Designing a nanobody against a Pcc1-like KEOPS subunit

The target is a Pcc1-like subunit of the KEOPS complex from Halobacteria.

Target sequence: MARAHDAVLSFSFEDERRARIVERSVRPEVGQIAGDRTTASLDREGETVTVTVSADDLVALRAGINTWSTLVSVGERADAVATGRY

The binder is a nanobody of 124 residues.

Starting design: QVQLVESGGGLVQPGGSLRLSCAASGFTFSDYWVGWFRQDPGKEREFVAALLRSHSVEAYADSVKGRFTISRDNAKNTLYLQMNNPKPEDTAVYYCAREKDLDPDDFDFDFDYWGQGTQVTVSS

Predicted structure:
Amino acid sequence: MARAHDAVLSFSFEDERRARIVERSVRPEVGQIAGDRTTASLDREGETVTVTVSADDLVALRAGINTWSTLVSVGERADAVATGRY
Amino acid sequence: QVQLVESGGGLVQPGGSLRLSCAASGFTFSDYWVGWFRQDPGKEREFVAALLRSHSVEAYADSVKGRFTISRDNAKNTLYLQMNNPKPEDTAVYYCAREKDLDPDDFDFDFDYWGQGTQVTVSS
């Protein structure tokens, strides 16, 4: 059964390699972060990583959007440090 | 003072297009989450689309992904929702909203400023 609310978050990276690295960094969290009021799924096509959050209400949806955008940001920063790109 | 004024609503045919505008004053869009919501009479308000504060992240309800596009013009301090290929189920009052200030002293998680709404009707 679909939950009452969903959001599709799209994260665009400068190239496919960056997107793949970030995807691999955050994929383990998919099952760990999902709770009674939210679920999430993760996908990557080319240089875009997509997270779909489903939630029972708007409060839970907003919390899920914040959590996943933060997770992806952390993964992106970790990659930048590891490669010395900045 | 913070104000949000929606415009651009009206009647549209299925498969057509319509662009909604939200003129903002009293704050800078890039400092806040801003987004679009919609509501049918007697029902709960539902999420449509948002721009996160970092500007490169767009969020869409799955039901509108690929058909609607959120954007902004920082020079005009205006948020847009481009509605392509609308369907009868997209009929609703559309609201523009800004997230509540995330100051550590205030933590309610609702959006704290809303426009008056603009009616979109998709004929069947």

The site combines a target strand, H5 to F11, with a helical surface running from L58 to S73. At the start, the nanobody's framework and CDR2 loop pair with the strand through backbone hydrogen bonds, while CDR1, CDR3 and further framework and CDR2 side chains meet the helix. Numbering is sequential along each chain, rather than by an antibody scheme. Every structure and outcome here is computed, and none is measured. Each step edits the binder and is compared with the best design so far.

1. Q: What follows from L52->V in CDR2 and F109->E in CDR3? A: The design ranks better, and both edits are carried forward. L52 packed on target I65; the shorter valine packs on S69, and binder A59 now reaches I65. E109 only grazes target V59 and R62, though its charge may suit the arginine. Binder E58 loses a backbone hydrogen bond to target S10. Neither edit can be credited alone.

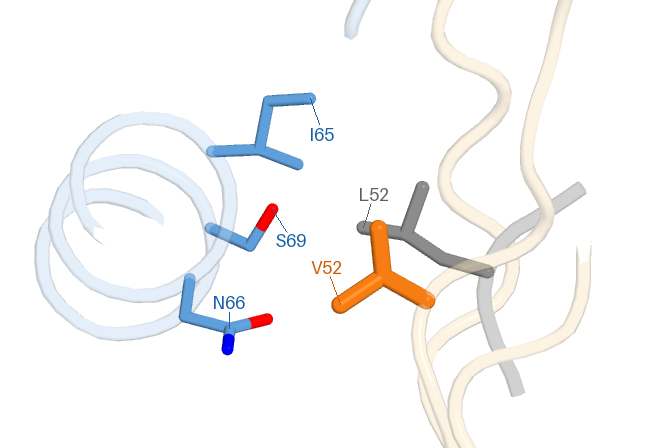
L52->V near target I65, N66 and S69, with the old side chain gray, the new one orange and target residues blue. The close-ups each come from a single predicted structure, whose polar contacts are dashed; the description keeps to bonds found in a majority of the models.

2. Q: What about W33->F in CDR1, H55->S in CDR2 and D110->G in CDR3? A: The ranking hardly moves, so the edits are dropped. Phenylalanine packs on target R62 and I65 as tryptophan did. The other two positions were marginal: S55 gives up faint contact with the helix, and G110 only brushes it.

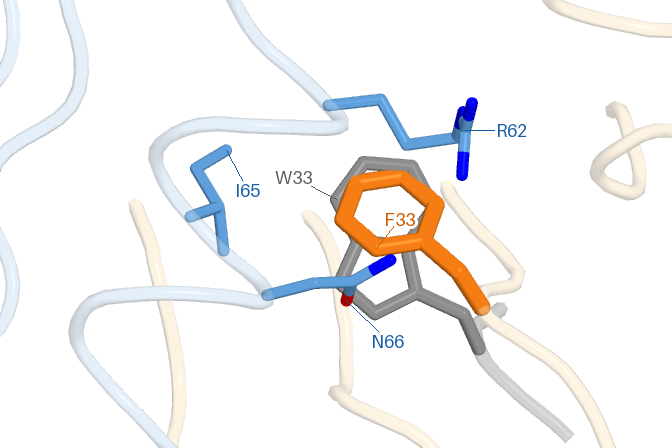
W33->F beside target R62, I65 and N66.

3. Q: How do A59->S in CDR2 and E109->T fare? A: They rank worse and are discarded. Binder A59 packed between target L9 and I65, whereas serine holds only L9. T109 loses the light touch on target R62. A hydroxyl may suit that hydrophobic spot poorly, but either edit could be responsible.

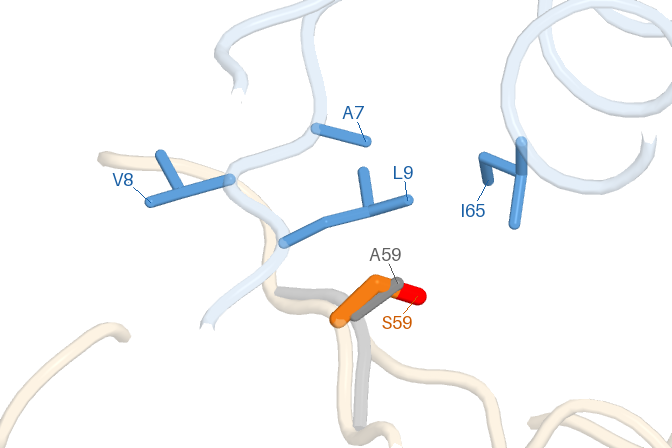
A59->S with target A7, V8, L9 and I65.

4. Q: What happens with E58->S and A59->G, neighbors in CDR2? A: Predicted affinity is far lower, and neither is kept. S58 restores the backbone hydrogen bond to target S10, but glycine no longer packs on L9 or I65. Losing alanine's methyl group plausibly leaves a gap and loosens the backbone.

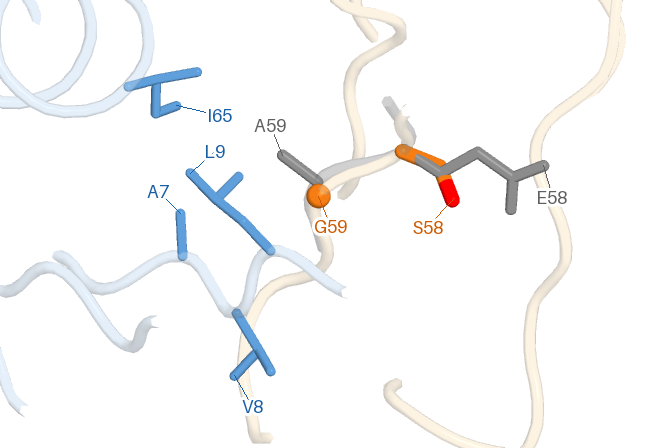
A59->G and E58->S with target A7, V8, L9 and I65.

5. Q: And W33->V with A59->I? A: This pair ranks far worse and is dropped. No reliable pose emerges, so new contacts cannot be read. Valine may be too small to cover target R62 and I65, or isoleucine too bulky for alanine's place.

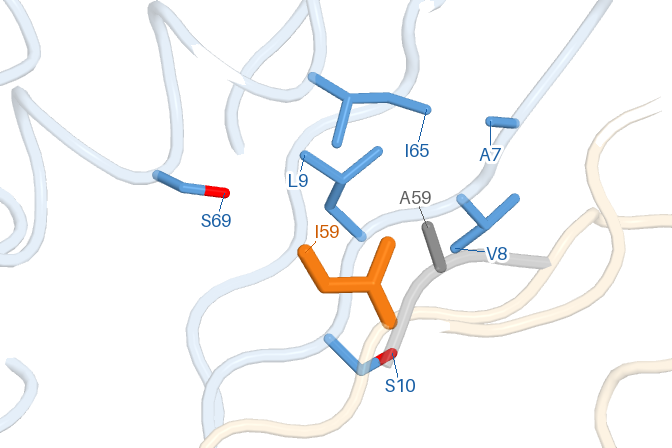
A59->I among target A7 to S10, I65 and S69.

6. Q: What does W33->Y do alone? A: It ranks about level, and W33 stays. Tyrosine retains the packing on target R62 and I65, suggesting that any of the three aromatic rings tried can serve here.

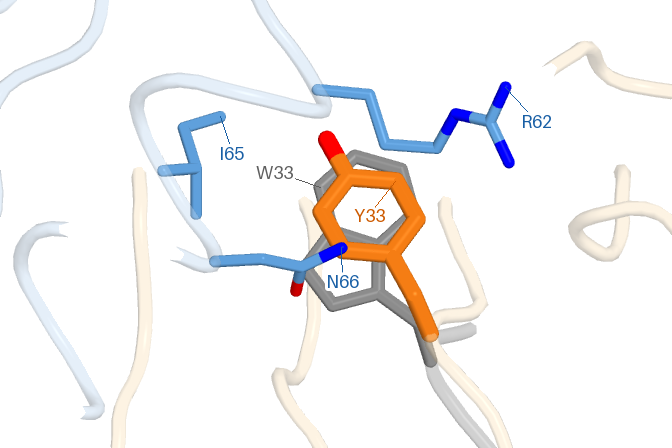
W33->Y beside target R62, I65 and N66.

7. Q: How do R53->Q and V57->I, both in CDR2, compare? A: Predicted affinity is essentially unchanged, and neither is adopted. Q53 gives up a faint contact with target N66. I57 keeps target F11 and trades L9 for S69, while binder E99 stops packing on target R62.

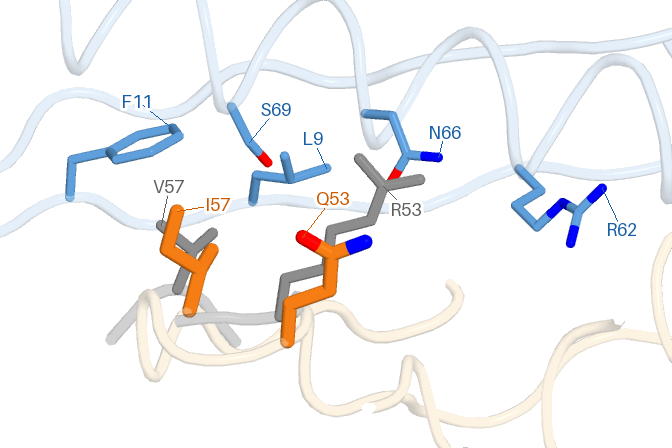
V57->I and R53->Q with target L9, F11, R62, N66 and S69.

8. Q: What comes of E109->Q? A: The design ranks about the same, so E109 stays. Glutamine skims target V59 and R62 just as glutamate did, which implies that the negative charge contributes little.

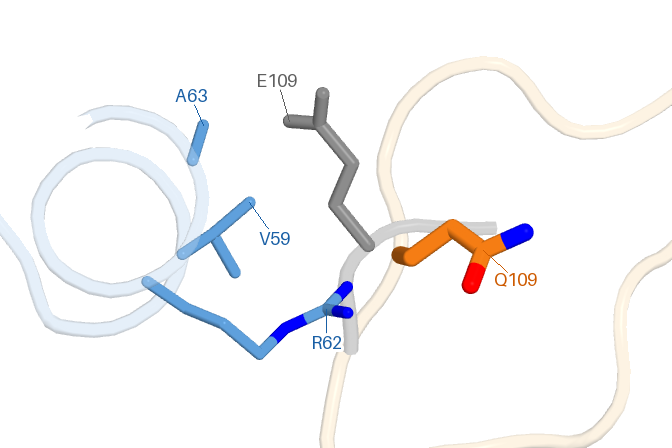
E109->Q near target V59, R62 and A63.

9. Q: What is the effect of D108->N in CDR3? A: The ranking holds steady, and the edit is left behind. Aspartate had no lasting target contact, and asparagine only grazes target V59. Binder F107 gains packing on target A63, with no evident benefit.

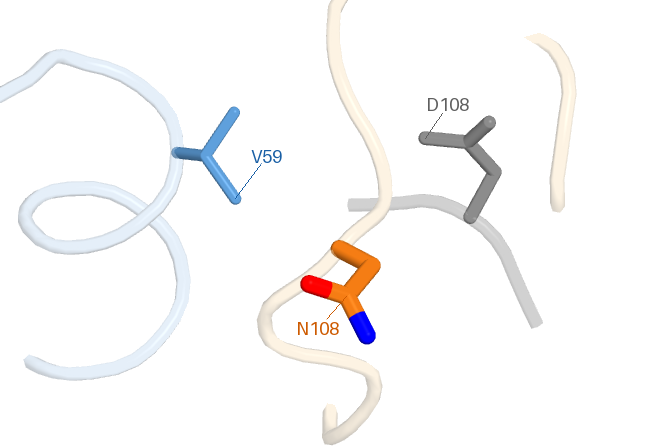
D108->N near target V59, with the old binder laid onto the new pose.

10. Q: How does V57->T fare? A: Predicted affinity is similar, and V57 stays. Threonine, a polar counterpart of valine, loses target L9 but still packs on F11. This position seems to tolerate some polarity.

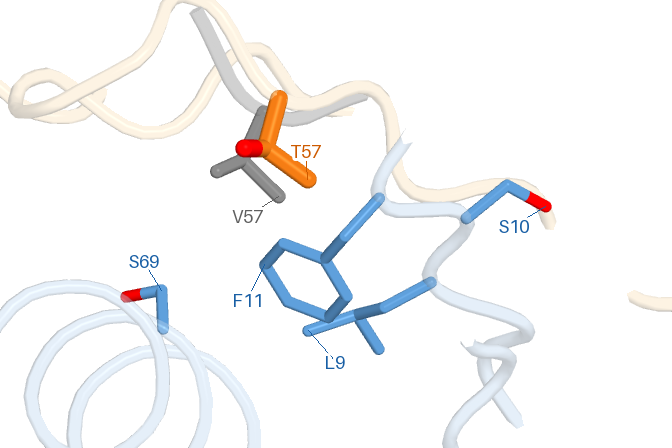
V57->T with target L9, S10, F11 and S69.

11. Q: What about E99->A and F111->L in CDR3? A: The pair ranks about even and is not kept. E99 formed a salt bridge with target R62, and both old side chains packed on it; their replacements hardly reach it. The salt bridge appears dispensable, perhaps because water competes for such charges.

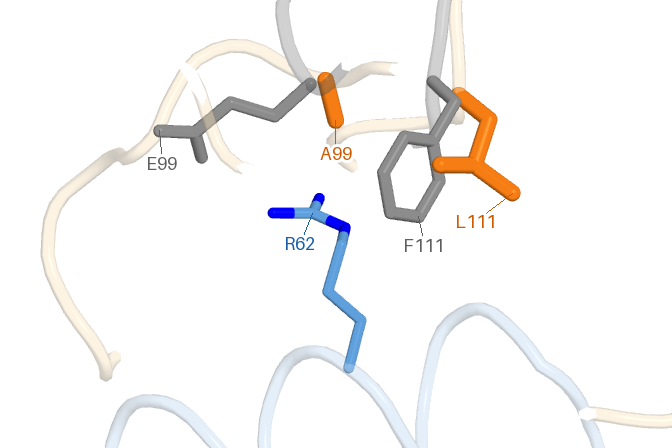
E99->A and F111->L around target R62.

12. Q: What follows from H55->S with A59->K? A: The design ranks far worse, and both are dropped. The model cannot place the binder with confidence. Since H55->S was tolerated in step 2, the likelier cause is a long, charged lysine where alanine met target L9 and I65.

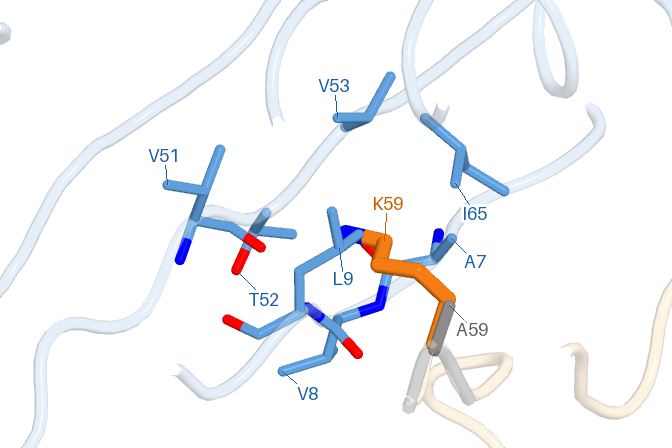
A59->K laid onto the earlier design's pose, with target A7 to L9, V51 to V53 and I65.

13. Q: And R53->Q with A59->F? A: Predicted affinity falls steeply, so neither is adopted. Again there is no dependable pose. R53->Q was tolerated in step 7, which points to the phenylalanine: although hydrophobic, it is probably too large for the space by target L9 and I65.

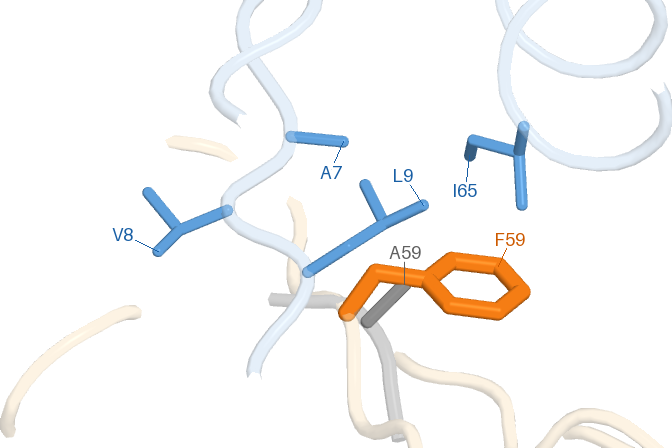
A59->F with target A7, V8, L9 and I65.

14. Q: What happens when R53->Q, E99->A and E109->Q come together? A: The design ranks better, and all three are carried forward. Q53 leaves target N66, A99 packs on R62 without the salt bridge, and Q109 makes a hydrogen bond to R62 involving backbone. Binder H55 now packs on target T70 and S73 and hydrogen bonds to T70, while binder W33 loses I65. Each edit appeared earlier in a variant that ranked level, so the gain may come from a joint resettling of the loops.

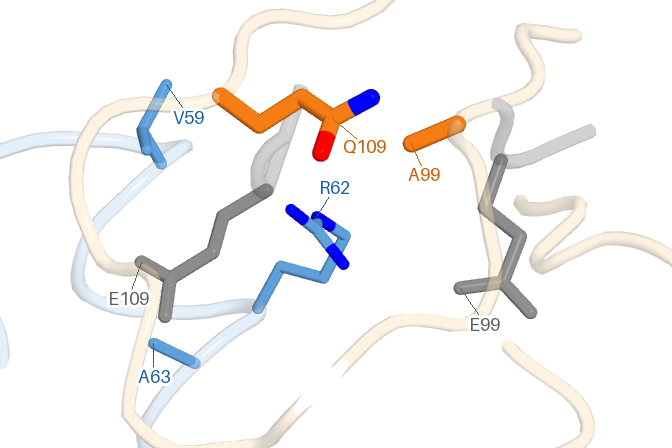
E109->Q and E99->A with target V59, R62 and A63.

15. Q: How do V57->I and F111->P compare? A: They rank worse and are discarded. F111 packed on target L58 and R62, but proline makes no stable contact. I57 loses target L9, and binder H55 loses S69 and T70. V57->I was tolerated earlier, so the missing ring or proline's rigid backbone is the likelier cause.

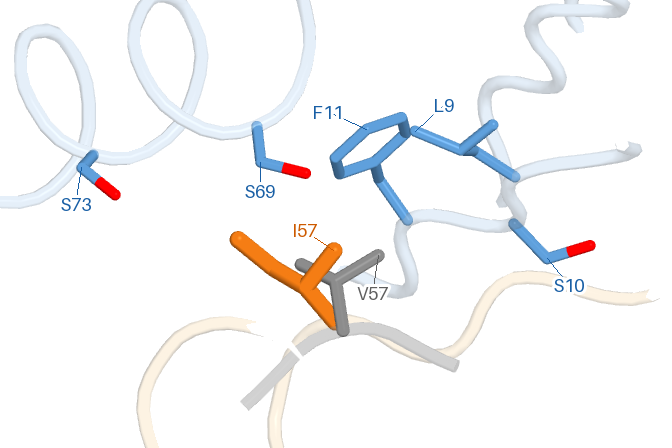
V57->I with target L9, S10, F11, S69 and S73.

16. Q: What does F111->Y do alone? A: Predicted affinity is higher, and the edit is carried forward. Tyrosine keeps the packing on target L58 and R62, adds V59, and hydrogen bonds to the backbone of L58. The only chemical addition is a hydroxyl, which plausibly anchors the ring against the helix.

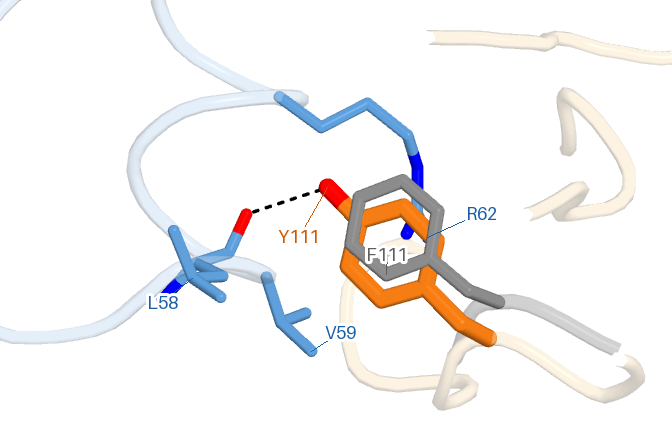
F111->Y against target L58, V59 and R62.

17. Q: What about V57->Y in CDR2 and F107->Y in CDR3? A: The ranking is about the same, so neither is kept. Y57 retains target F11 and S69 but loses L9. Y107 keeps target A63, adds N66 and makes a backbone hydrogen bond with R62. The added contacts bring no net predicted gain.

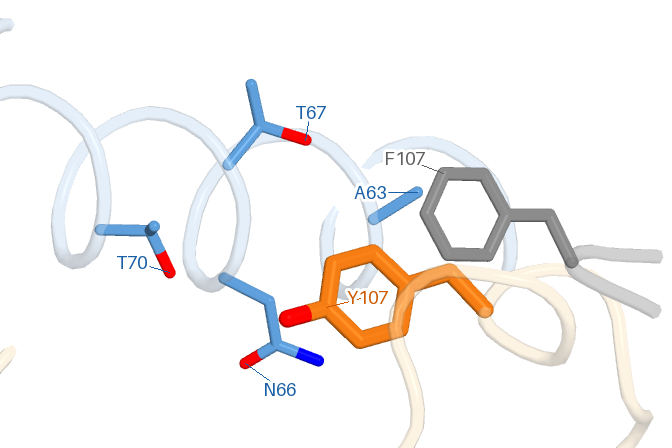
F107->Y near target A63, N66, T67 and T70.

18. Q: How do A59->S and Y111->R fare? A: They rank far worse and are dropped. S59 still packs on target L9 and I65, but R111 loses all of tyrosine's contacts, possibly repelled by target R62. Binder D112 gains a salt bridge to that arginine, while binder Q109 loses its hydrogen bond there and V57 loses target S69. The contacts implicate position 111, though serine may contribute.

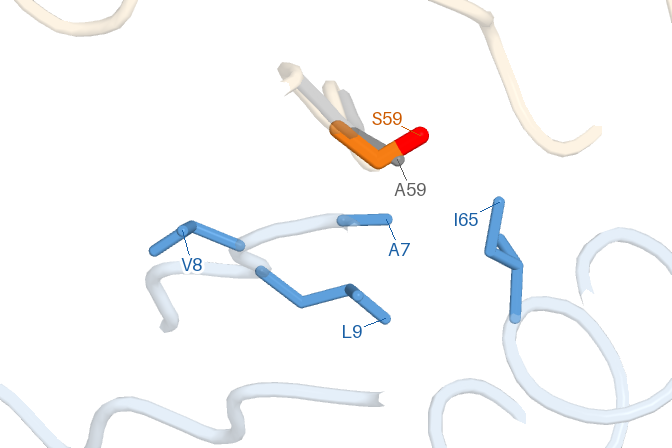
A59->S with target A7, V8, L9 and I65.

19. Q: What comes of A99->R and F107->N? A: Predicted affinity is lower, and neither is kept. R99 packs on target R62 but brings like charges together, and N107 loses the ring's contact with target A63. Binder R45 gains target L58, while binder Y111 loses V59. Repulsion and lost packing are both plausible causes.

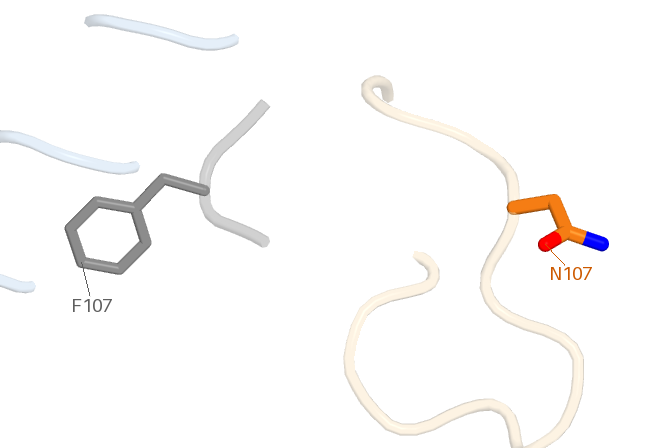
F107->N, with the old binder laid onto the new pose and no target residue close enough to draw.

The best design overall is that of step 16, carrying L52->V, R53->Q, E99->A, E109->Q and F111->Y. It ranks far better than the start, and its predicted interface is confident.

Final design: QVQLVESGGGLVQPGGSLRLSCAASGFTFSDYWVGWFRQDPGKEREFVAALVQSHSVEAYADSVKGRFTISRDNAKNTLYLQMNNPKPEDTAVYYCARAKDLDPDDFDQDYDYWGQGTQVTVSS

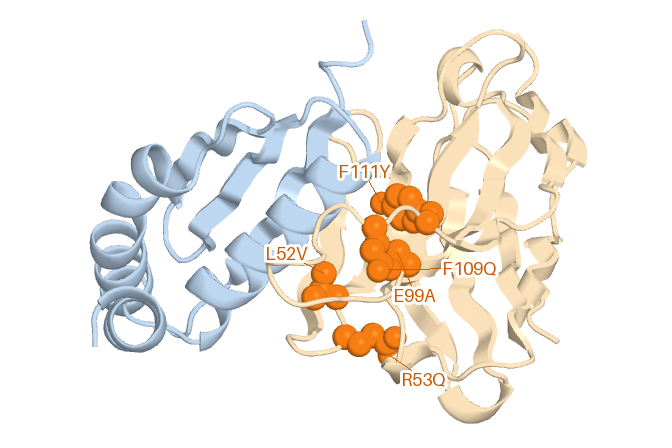
The final complex, with the target pale blue, the binder pale orange and side chains that differ from the start as orange spheres.

Along the target's strand, the predictions favor backbone pairing from binder Y60 and D62 to target V8 and D6. Framework F37 covers target L58, and F47 covers A7, L61 and I65; none of these four binder positions is varied. Binder 59 appears to need alanine between target L9 and I65: every variant with a smaller, larger or polar residue there ranks worse, though each carries another edit too. Binder 57, on target F11, accepts varied uncharged side chains.

Along the helix, the predictions favor an aromatic ring at binder 33 and, most clearly, tyrosine at 111. The favored combination also has valine at 52 against target S69, histidine at 55 against T70, a ring at 107 on A63, and neutral residues at 53, 99 and 109. Target R62 seems well served by packing and hydrogen bonding, with no need for a salt bridge. The things to avoid are bulk or glycine at binder 59, loss of the tyrosine at 111, and positive charge beside target R62.